Substitutions in a minibinder against an actinomycete Knr4/Smi1-like domain-containing protein

The starting design was a 66-residue minibinder that laid two helices across its target, a Knr4/Smi1-like domain-containing protein from Actinomycetes. Every structure and binding outcome described here was computed, not measured.

Target sequence: MLDELEEALPALRAHRRSDLPPVDWAFIEREVGCAFPADFVELSTYYPPFVLDEFLSVHVPEAGRERNFVSGIRQMTGTLTSLRDDGMSHGHVPSPEPGGLVPWGDSCDGDDFYWRTGGDGPDDWTVLVAGRNDDWCEFRGSLTQYLAGLVKGTVAPDGLPPDFPVDNPTVETN

Starting design: SKENMTPKEQKEMKKIVIPIIDELGKIKRKLRWLQFNVDLGPEDEKTVLDAVVAIKKLIFRLQKMI

This is the structural model for those sequences.
């Protein structure tokens, strides 16, 4: 599932680990109240949380820090709830409301990144970008397809700066 | 509002407002980092959440000005 992303982004692949301890996904899923896409679970098997092009933070959970991940997800969800209550979320609602959003990332520019839930389970979820300039944009594919597409230039950076990402972008792990 | 400003006044306002929006985005990013990387207690979680919400709503309103 990670092949397209790793081929598109050698800087990520350079951080690939085979010795990461397993993330307690049962705990995360119970506390968040949903399962997660298989590609994101696979990311957590091989990679720590990372930042693409000094811009996009992908909040991959880590073994031993599952509570921090859950807390961050809940707090991003709380922000969305407050925006929705004030009519500022373009009709998007937080999970677990039907079709609700689940967060996975943010940018150094103030953009927020979500899955839009739906379909027959998490592998059918799409990407929803809440751009800082109030441009809310959907990509109809998986998280790893979105990231690979951005790097390859086959997905436009809708809702984001037009020069993101640069050619051969960096990847940094915290 | 935009209806009551000349084009020159709109341009001058954008010179002030756009950098404010940029700095608010950077501050929001730092608060997001706390949300994911620090084991905050309930009161501190609420403080950070309220700050992020306020910043997001302020950015939205400032965007409408320009």
């Amino acid at each position: 599932m990670l092949d397209e992303l790793e081929e598109a982004l050698p800087a990520l692949r350079a951080h690939r680990r085979s010795d990461l301890p397993p993330v307690d996904w049962a705990f995360i899923e119970r506390e968040v109240g949903c399962a997660f896409p298989a590609d994101f679970v696979e990311l957590s098997t091989y990679y720590p949380p990372f930042v693409l092009d000094e811009f996009l933070s992908v909040h991959v959970p880590e073994a031993g820090r599952e509570r921090n991940f859950v807390s961050g997800i809940r707090q991003m969800t709380g922000t969305l709830t407050s925006l929705r209550d004030d009519g500022m979320s373009h009709g998007h609602v937080p999970s677990p409301e039907p079709g609700g959003l689940v967060p996975w990332g943010d940018s150094c520019d103030g953009d927020d990144f979500y899955w839009r839930t739906g379909g027959d389970g998490p592998d059918d979820w799409t990407v929803l970008v809440a751009g800082r300039n109030d441009d809310w944009c959907e990509f109809r594919g998986s998280l790893t397809q979105y990231l690979a597409g951005l790097v390859k230039g086959t997905v436009a950076p809708d809702g984001l700066p037009p020069d993101f990402p640069v050619d051969n972008p960096t990847v940094e792990t915290n | 509002s935009k209806e009551n400003m000349t084009p020159k006044e709109q341009k001058e306002m954008k010179k002030i407002v756009i950098p404010i929006i940029d700095e608010l985005g950077k501050i929001k990013r730092k608060l997001r980092w706390l949300q994911f990387n620090v084991d905050l207690g309930p009161e501190d979680e609420k403080t950070v959440l309220d700050a992020v919400v306020a910043i997001k709503k302020l950015i939205f309103r400032l965007q409408k000005m320009i």

On the binder's first helix, K28, R29 and R32 met the target's acidic D106 and D112, and F36 occupied a largely hydrophobic pocket. The second helix ran along target residues S71 to M88 and reached R132 to D134. Each candidate was compared with the working design, the best obtained up to that point.

R29K altered a binder arginine that hydrogen-bonded to target S57, formed a salt bridge with D106 and lay against S107 and C108. As a result of the substitution, predicted affinity held. Lysine kept all but the S107 contact, apparently doing much the same job, and was not adopted.

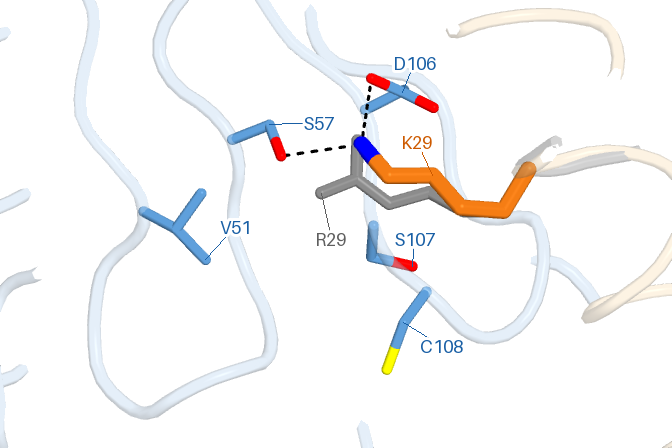
R29K, with the old side chain gray, the new one orange, and target residues including S57, D106 and C108 blue. Each close-up shows one of several predicted models, with close polar atoms joined by dashes; a bond that most other predictions lack is treated as absent in the text.

F36K replaced the binder ring enclosed by target H59, F69, G72, I73 and M76. Taken on its own, it appeared to disfavor modelled binding strongly. The binder could not be placed reliably, plausibly because a flexible, charged chain suits this pocket poorly.

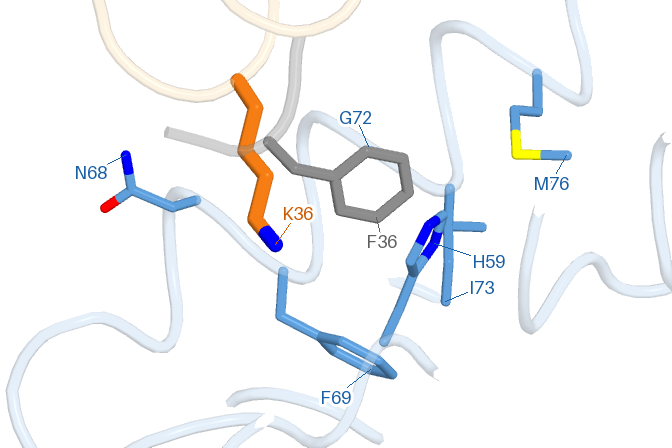
F36K among target H59, F69, I73 and M76.

N37S changed a binder residue whose backbone hydrogen-bonded to target R65. This form was predicted to grip the target less tightly. That bond survived, but those from binder R29 to target S57 and binder Q35 to target G72 did not, suggesting a shift in how the helix sat.

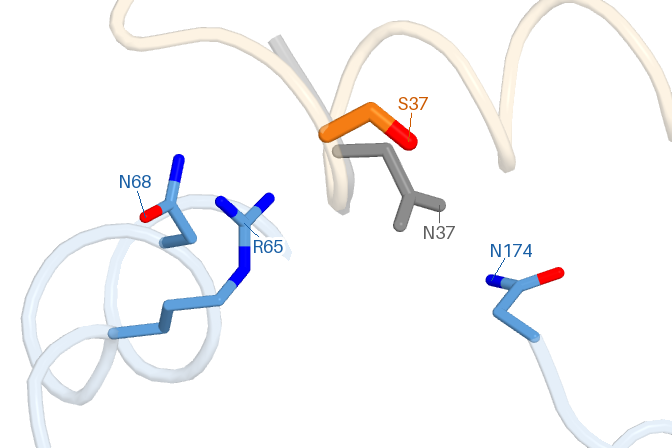
N37S beside target R65 and N68.

In R32K+V48H, the binder's arginine had contacted target M76 and D106 and paired with D112, while its valine only grazed Q75. With both installed, the binder was expected to prove far inferior. No dependable complex emerged, and neither substitution could be blamed alone.

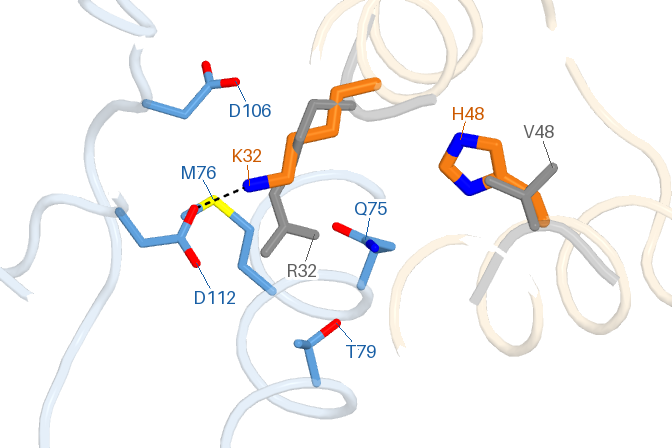
R32K+V48H near target Q75, M76, D106 and D112.

F36H put a different ring where the binder's phenylalanine met target H59, F69 and their pocket neighbors. As a result, computed affinity fell sharply. The binding geometry was uncertain; histidine is probably too small and polar for the site.

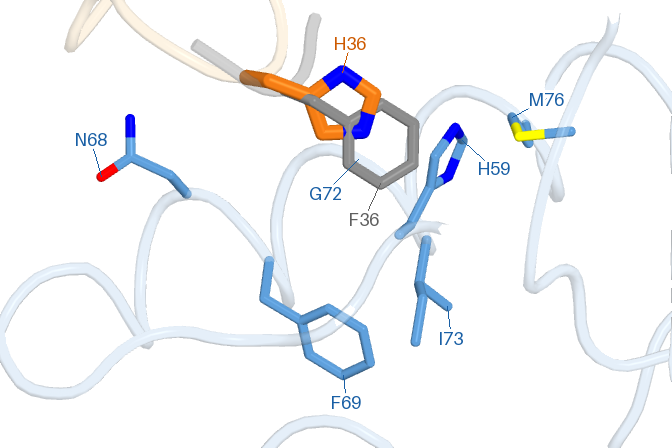
F36H among target H59, F69, I73 and M76.

N37D+L49I changed the binder residue bonded to target R65 and a leucine resting on target G78 and T79. Taken together, the pair appeared to disfavor predicted binding. Binder D37 made no stable contact, I49 met target Q75 and G78, and binder F36 lost target F69 and G72. A loosened pocket may explain the result, though neither substitution was isolated.

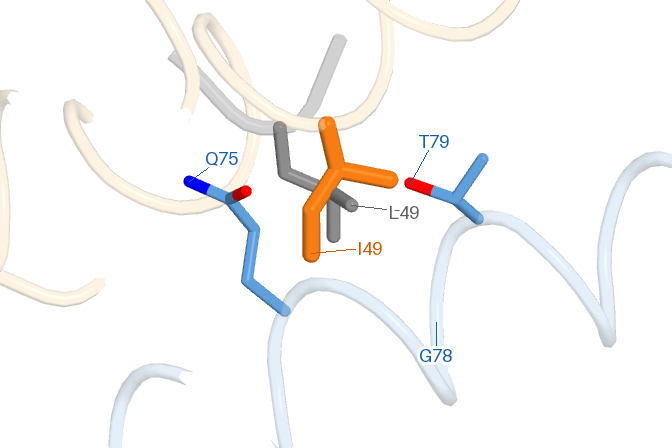
L49I beside target Q75, G78 and T79.

F36L exchanged the binder ring lying among target H59, F69, G72, I73 and M76 for a branched chain. This form was modelled as gripping far less tightly. Leucine reached only target H59, implying that hydrophobicity without a broad ring was insufficient.

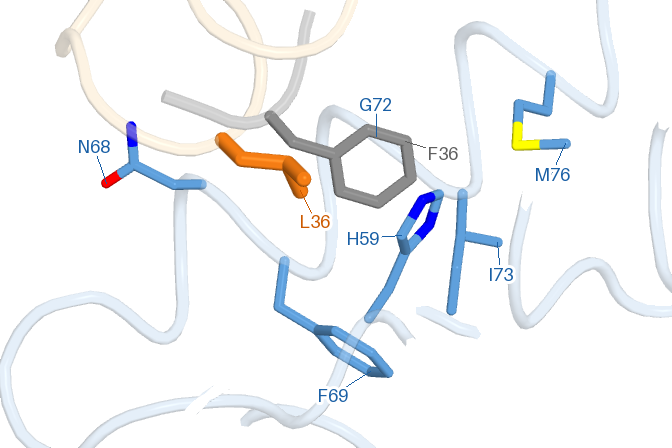
F36L with target H59, F69, G72 and M76.

L49D replaced the binder leucine over target G78 and T79 with an acid. With it installed, the binder was expected to be about equivalent. Aspartate hydrogen-bonded to target T79, perhaps offsetting the lost packing. The starting sequence remained the working design.

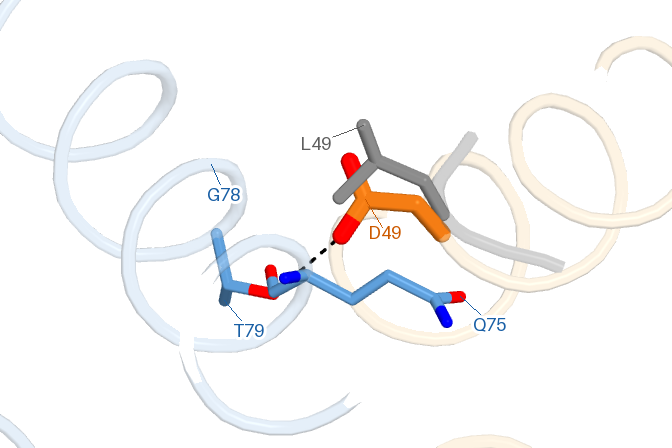
L49D near target Q75, G78 and T79.

R29P removed the binder arginine that bonded to target S57 and D106 and touched S107 and C108. As a result, predicted affinity increased, and the substitution was carried forward. Proline kept only the packing against target S107 and C108, while the backbone of target G110 gained a hydrogen bond to binder G25 and lost one to binder K56. The arginine's polar bonds seemed dispensable, although the contacts did not clearly explain the gain.

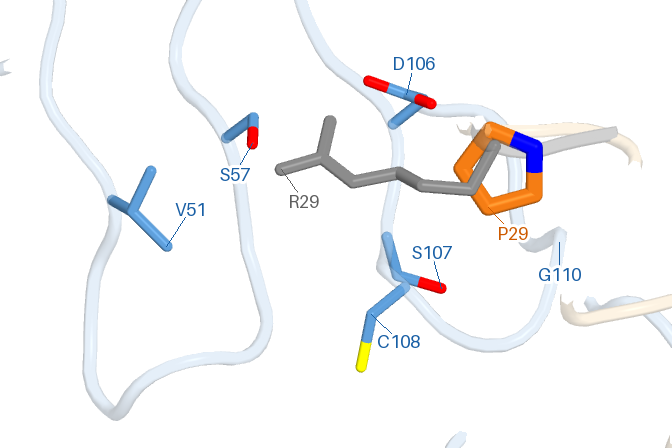
R29P beside target S57, D106, S107 and C108.

P29F replaced that binder proline, which sat against target S107 and C108. Taken on its own, it appeared to favor computed binding, and it entered the working design. Phenylalanine additionally covered target S57 and D106, and binder K26 formed a backbone hydrogen bond with target C108, although bonds to target G110 were lost. Broader packing and a more regular helix may both have helped.

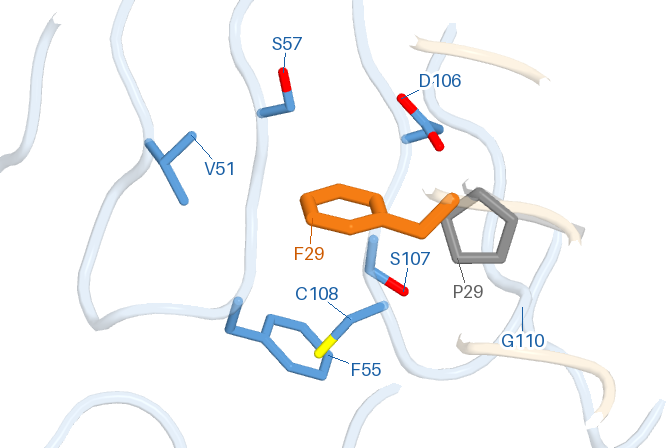
P29F with target V51, S57, D106, S107 and C108.

L40N+Q63H altered a binder loop leucine at the edge of target Q75 and a glutamine hydrogen-bonded to target N133. This form was predicted to hold the target much less tightly. Its placement was too uncertain for contacts to reveal a cause.

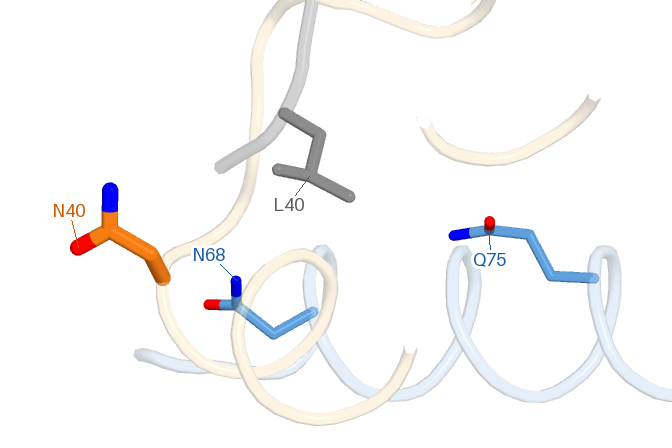
L40N, overlaid on the working design's pose, near target N68 and Q75.

K57Y replaced a binder lysine that paired with target D86, hydrogen-bonded to S82 and lay along L83 and M88. With tyrosine installed, the binder was expected to prove inferior. The ring touched only target S82, and binder R32 lost its pairing with target D112. The missing salt bridges probably outweighed new packing by binder F29 and W33.

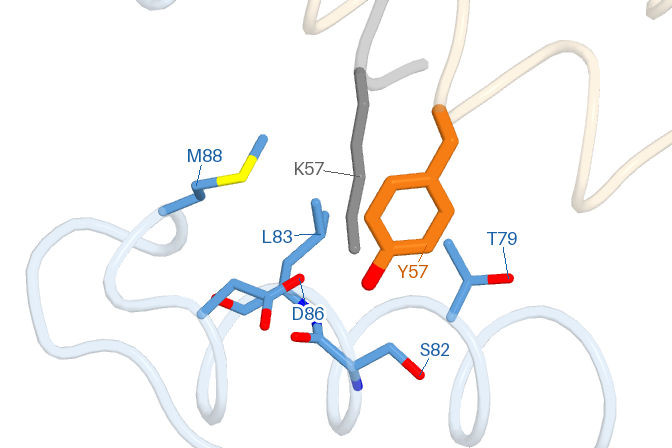
K57Y among target S82, L83, D86 and M88.

K28M+E45Q neutralized two binder residues: a lysine touching target G110 and paired with D112, and a glutamate contacting target S71 and Q75. Modelled affinity held as a result, and the pair was not retained. Both positions kept their contacts apart from the salt bridge, which may have been redundant because binder R32 and K56 also faced target D112.

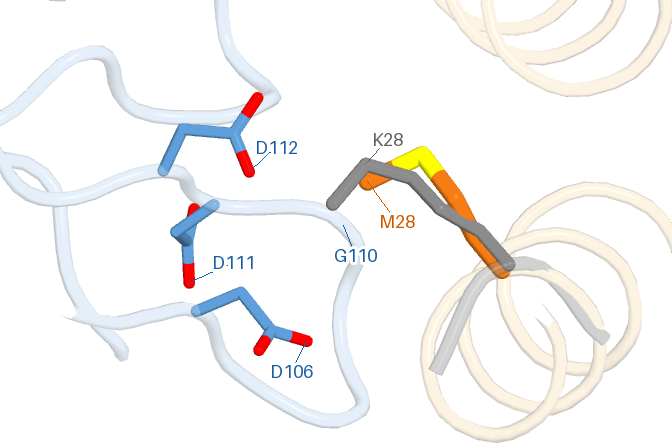
K28M beside target G110, D111 and D112.

G25V+Q63K changed a binder glycine skimming target S107 to G110 and the glutamine bonded to target N133. Taken together, they appeared to disfavor predicted binding heavily. Valine pressed on target D109 and R132, while lysine kept the N133 bond but brought its positive charge near R132. Binder I21 lost target R132, and binder K26 lost its bond to target C108. Crowding, repulsion or both could have been responsible.

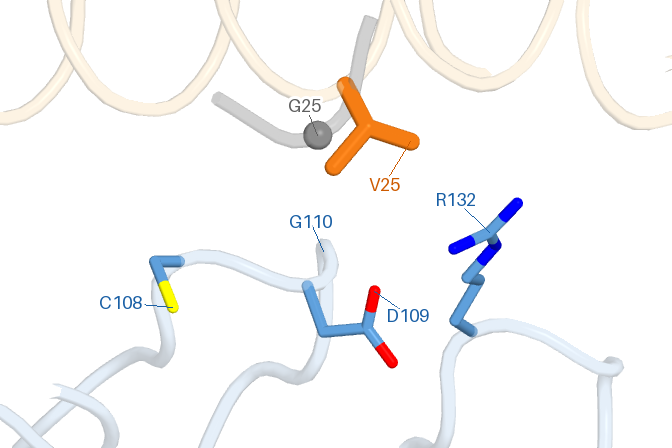
G25V near target C108, D109, G110 and R132.

I21M+F60L exchanged two hydrophobic binder residues, the first resting on target R132 and the second on target M88 and D134. This form was computed to grip more tightly and became the working design. Both positions kept their partners, binder K56 gained a hydrogen bond to the backbone of target A130, and binder I59 regained target R132. The pair may have let the second helix settle more favorably, but their contributions were not separated.

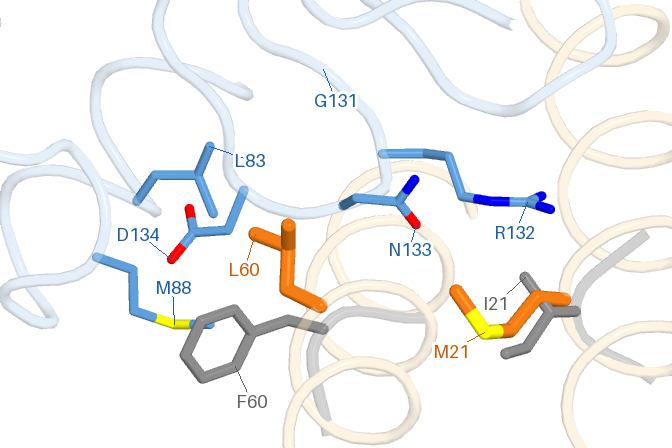
I21M+F60L with target M88, R132 and D134.

Q35E+E45K altered binder residues that hydrogen-bonded to target Q75 and S71, respectively. With both installed, the binder was expected to prove equivalent, and they were set aside. Binder E35 bonded to both target residues while K45 scarcely reached S71, so one position apparently compensated for the other.

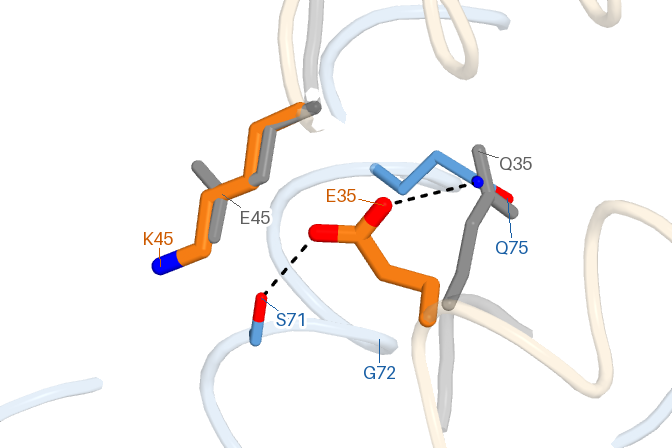
Q35E+E45K beside target S71, G72 and Q75.

R32W replaced the binder arginine that lay on target M76 and D106, hydrogen-bonded to T79 and paired with D112. The resulting predicted affinity was about unchanged, and arginine stayed. Tryptophan covered target Q75, M76 and D106, presumably trading polar bonds for contact surface.

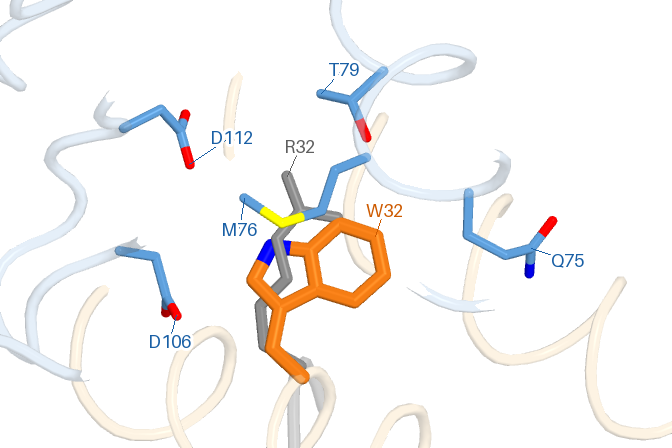
R32W among target Q75, M76, D106 and D112.

F36W+Q63E changed the binder ring in the pocket around target F69 and the glutamine touching target N133. Taken together, they appeared neutral for modelled binding and were not adopted. Tryptophan kept the pocket contacts and added target P103, and glutamate stayed against N133, while binder M21, F29 and Q35 each lost a contact. The pocket seemed able to accept a larger aromatic ring.

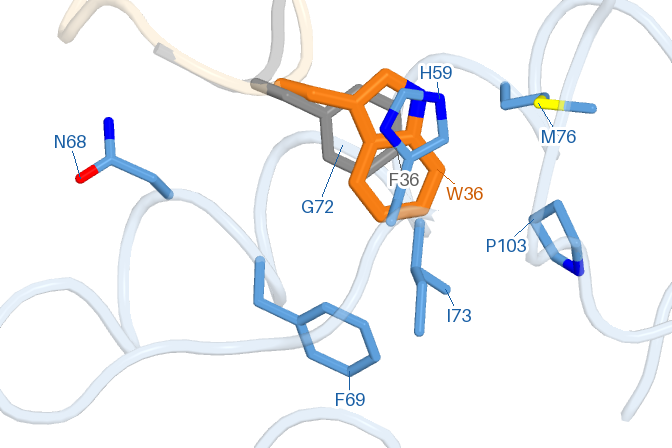
F36W with target H59, F69, I73, M76 and P103.

The best design overall carried I21M+R29F+F60L and was predicted to bind far better than the start, with a confidently modelled interface.

Final design: SKENMTPKEQKEMKKIVIPIMDELGKIKFKLRWLQFNVDLGPEDEKTVLDAVVAIKKLILRLQKMI

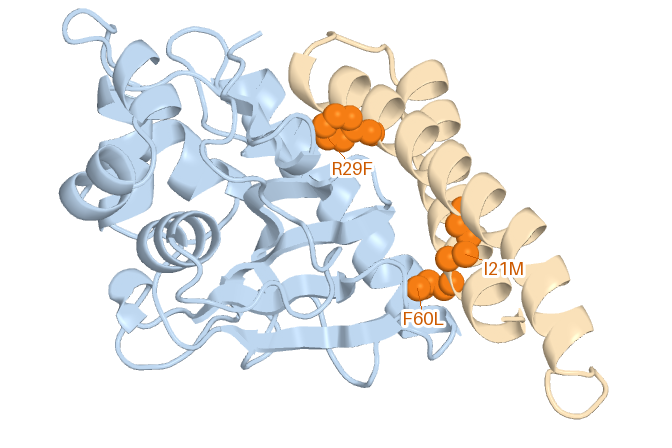
The final complex, with the target pale blue, the binder pale orange and the side chains that differ from the start as orange spheres.

The predictions favored a binder anchored by a large aromatic residue at position 36, where lysine, histidine and leucine were all very costly. At binder position 29, phenylalanine spread over target S57 and D106 to C108 was preferred to a basic residue or proline. Lysine was favored over tyrosine at binder position 57, opposite target D86, as was the binder pair M21 and L60 against target R132, M88 and D134. Binder R32 and K56 supplied positive charge at target D112, although tryptophan was tolerated at 32, and positions 28, 35, 45 and 49 accepted some changes of charge. The predictions argued against serine at binder position 37 and against the combinations N37D+L49I, R32K+V48H, L40N+Q63H and G25V+Q63K, the last of which brought bulk and like charge close to target R132.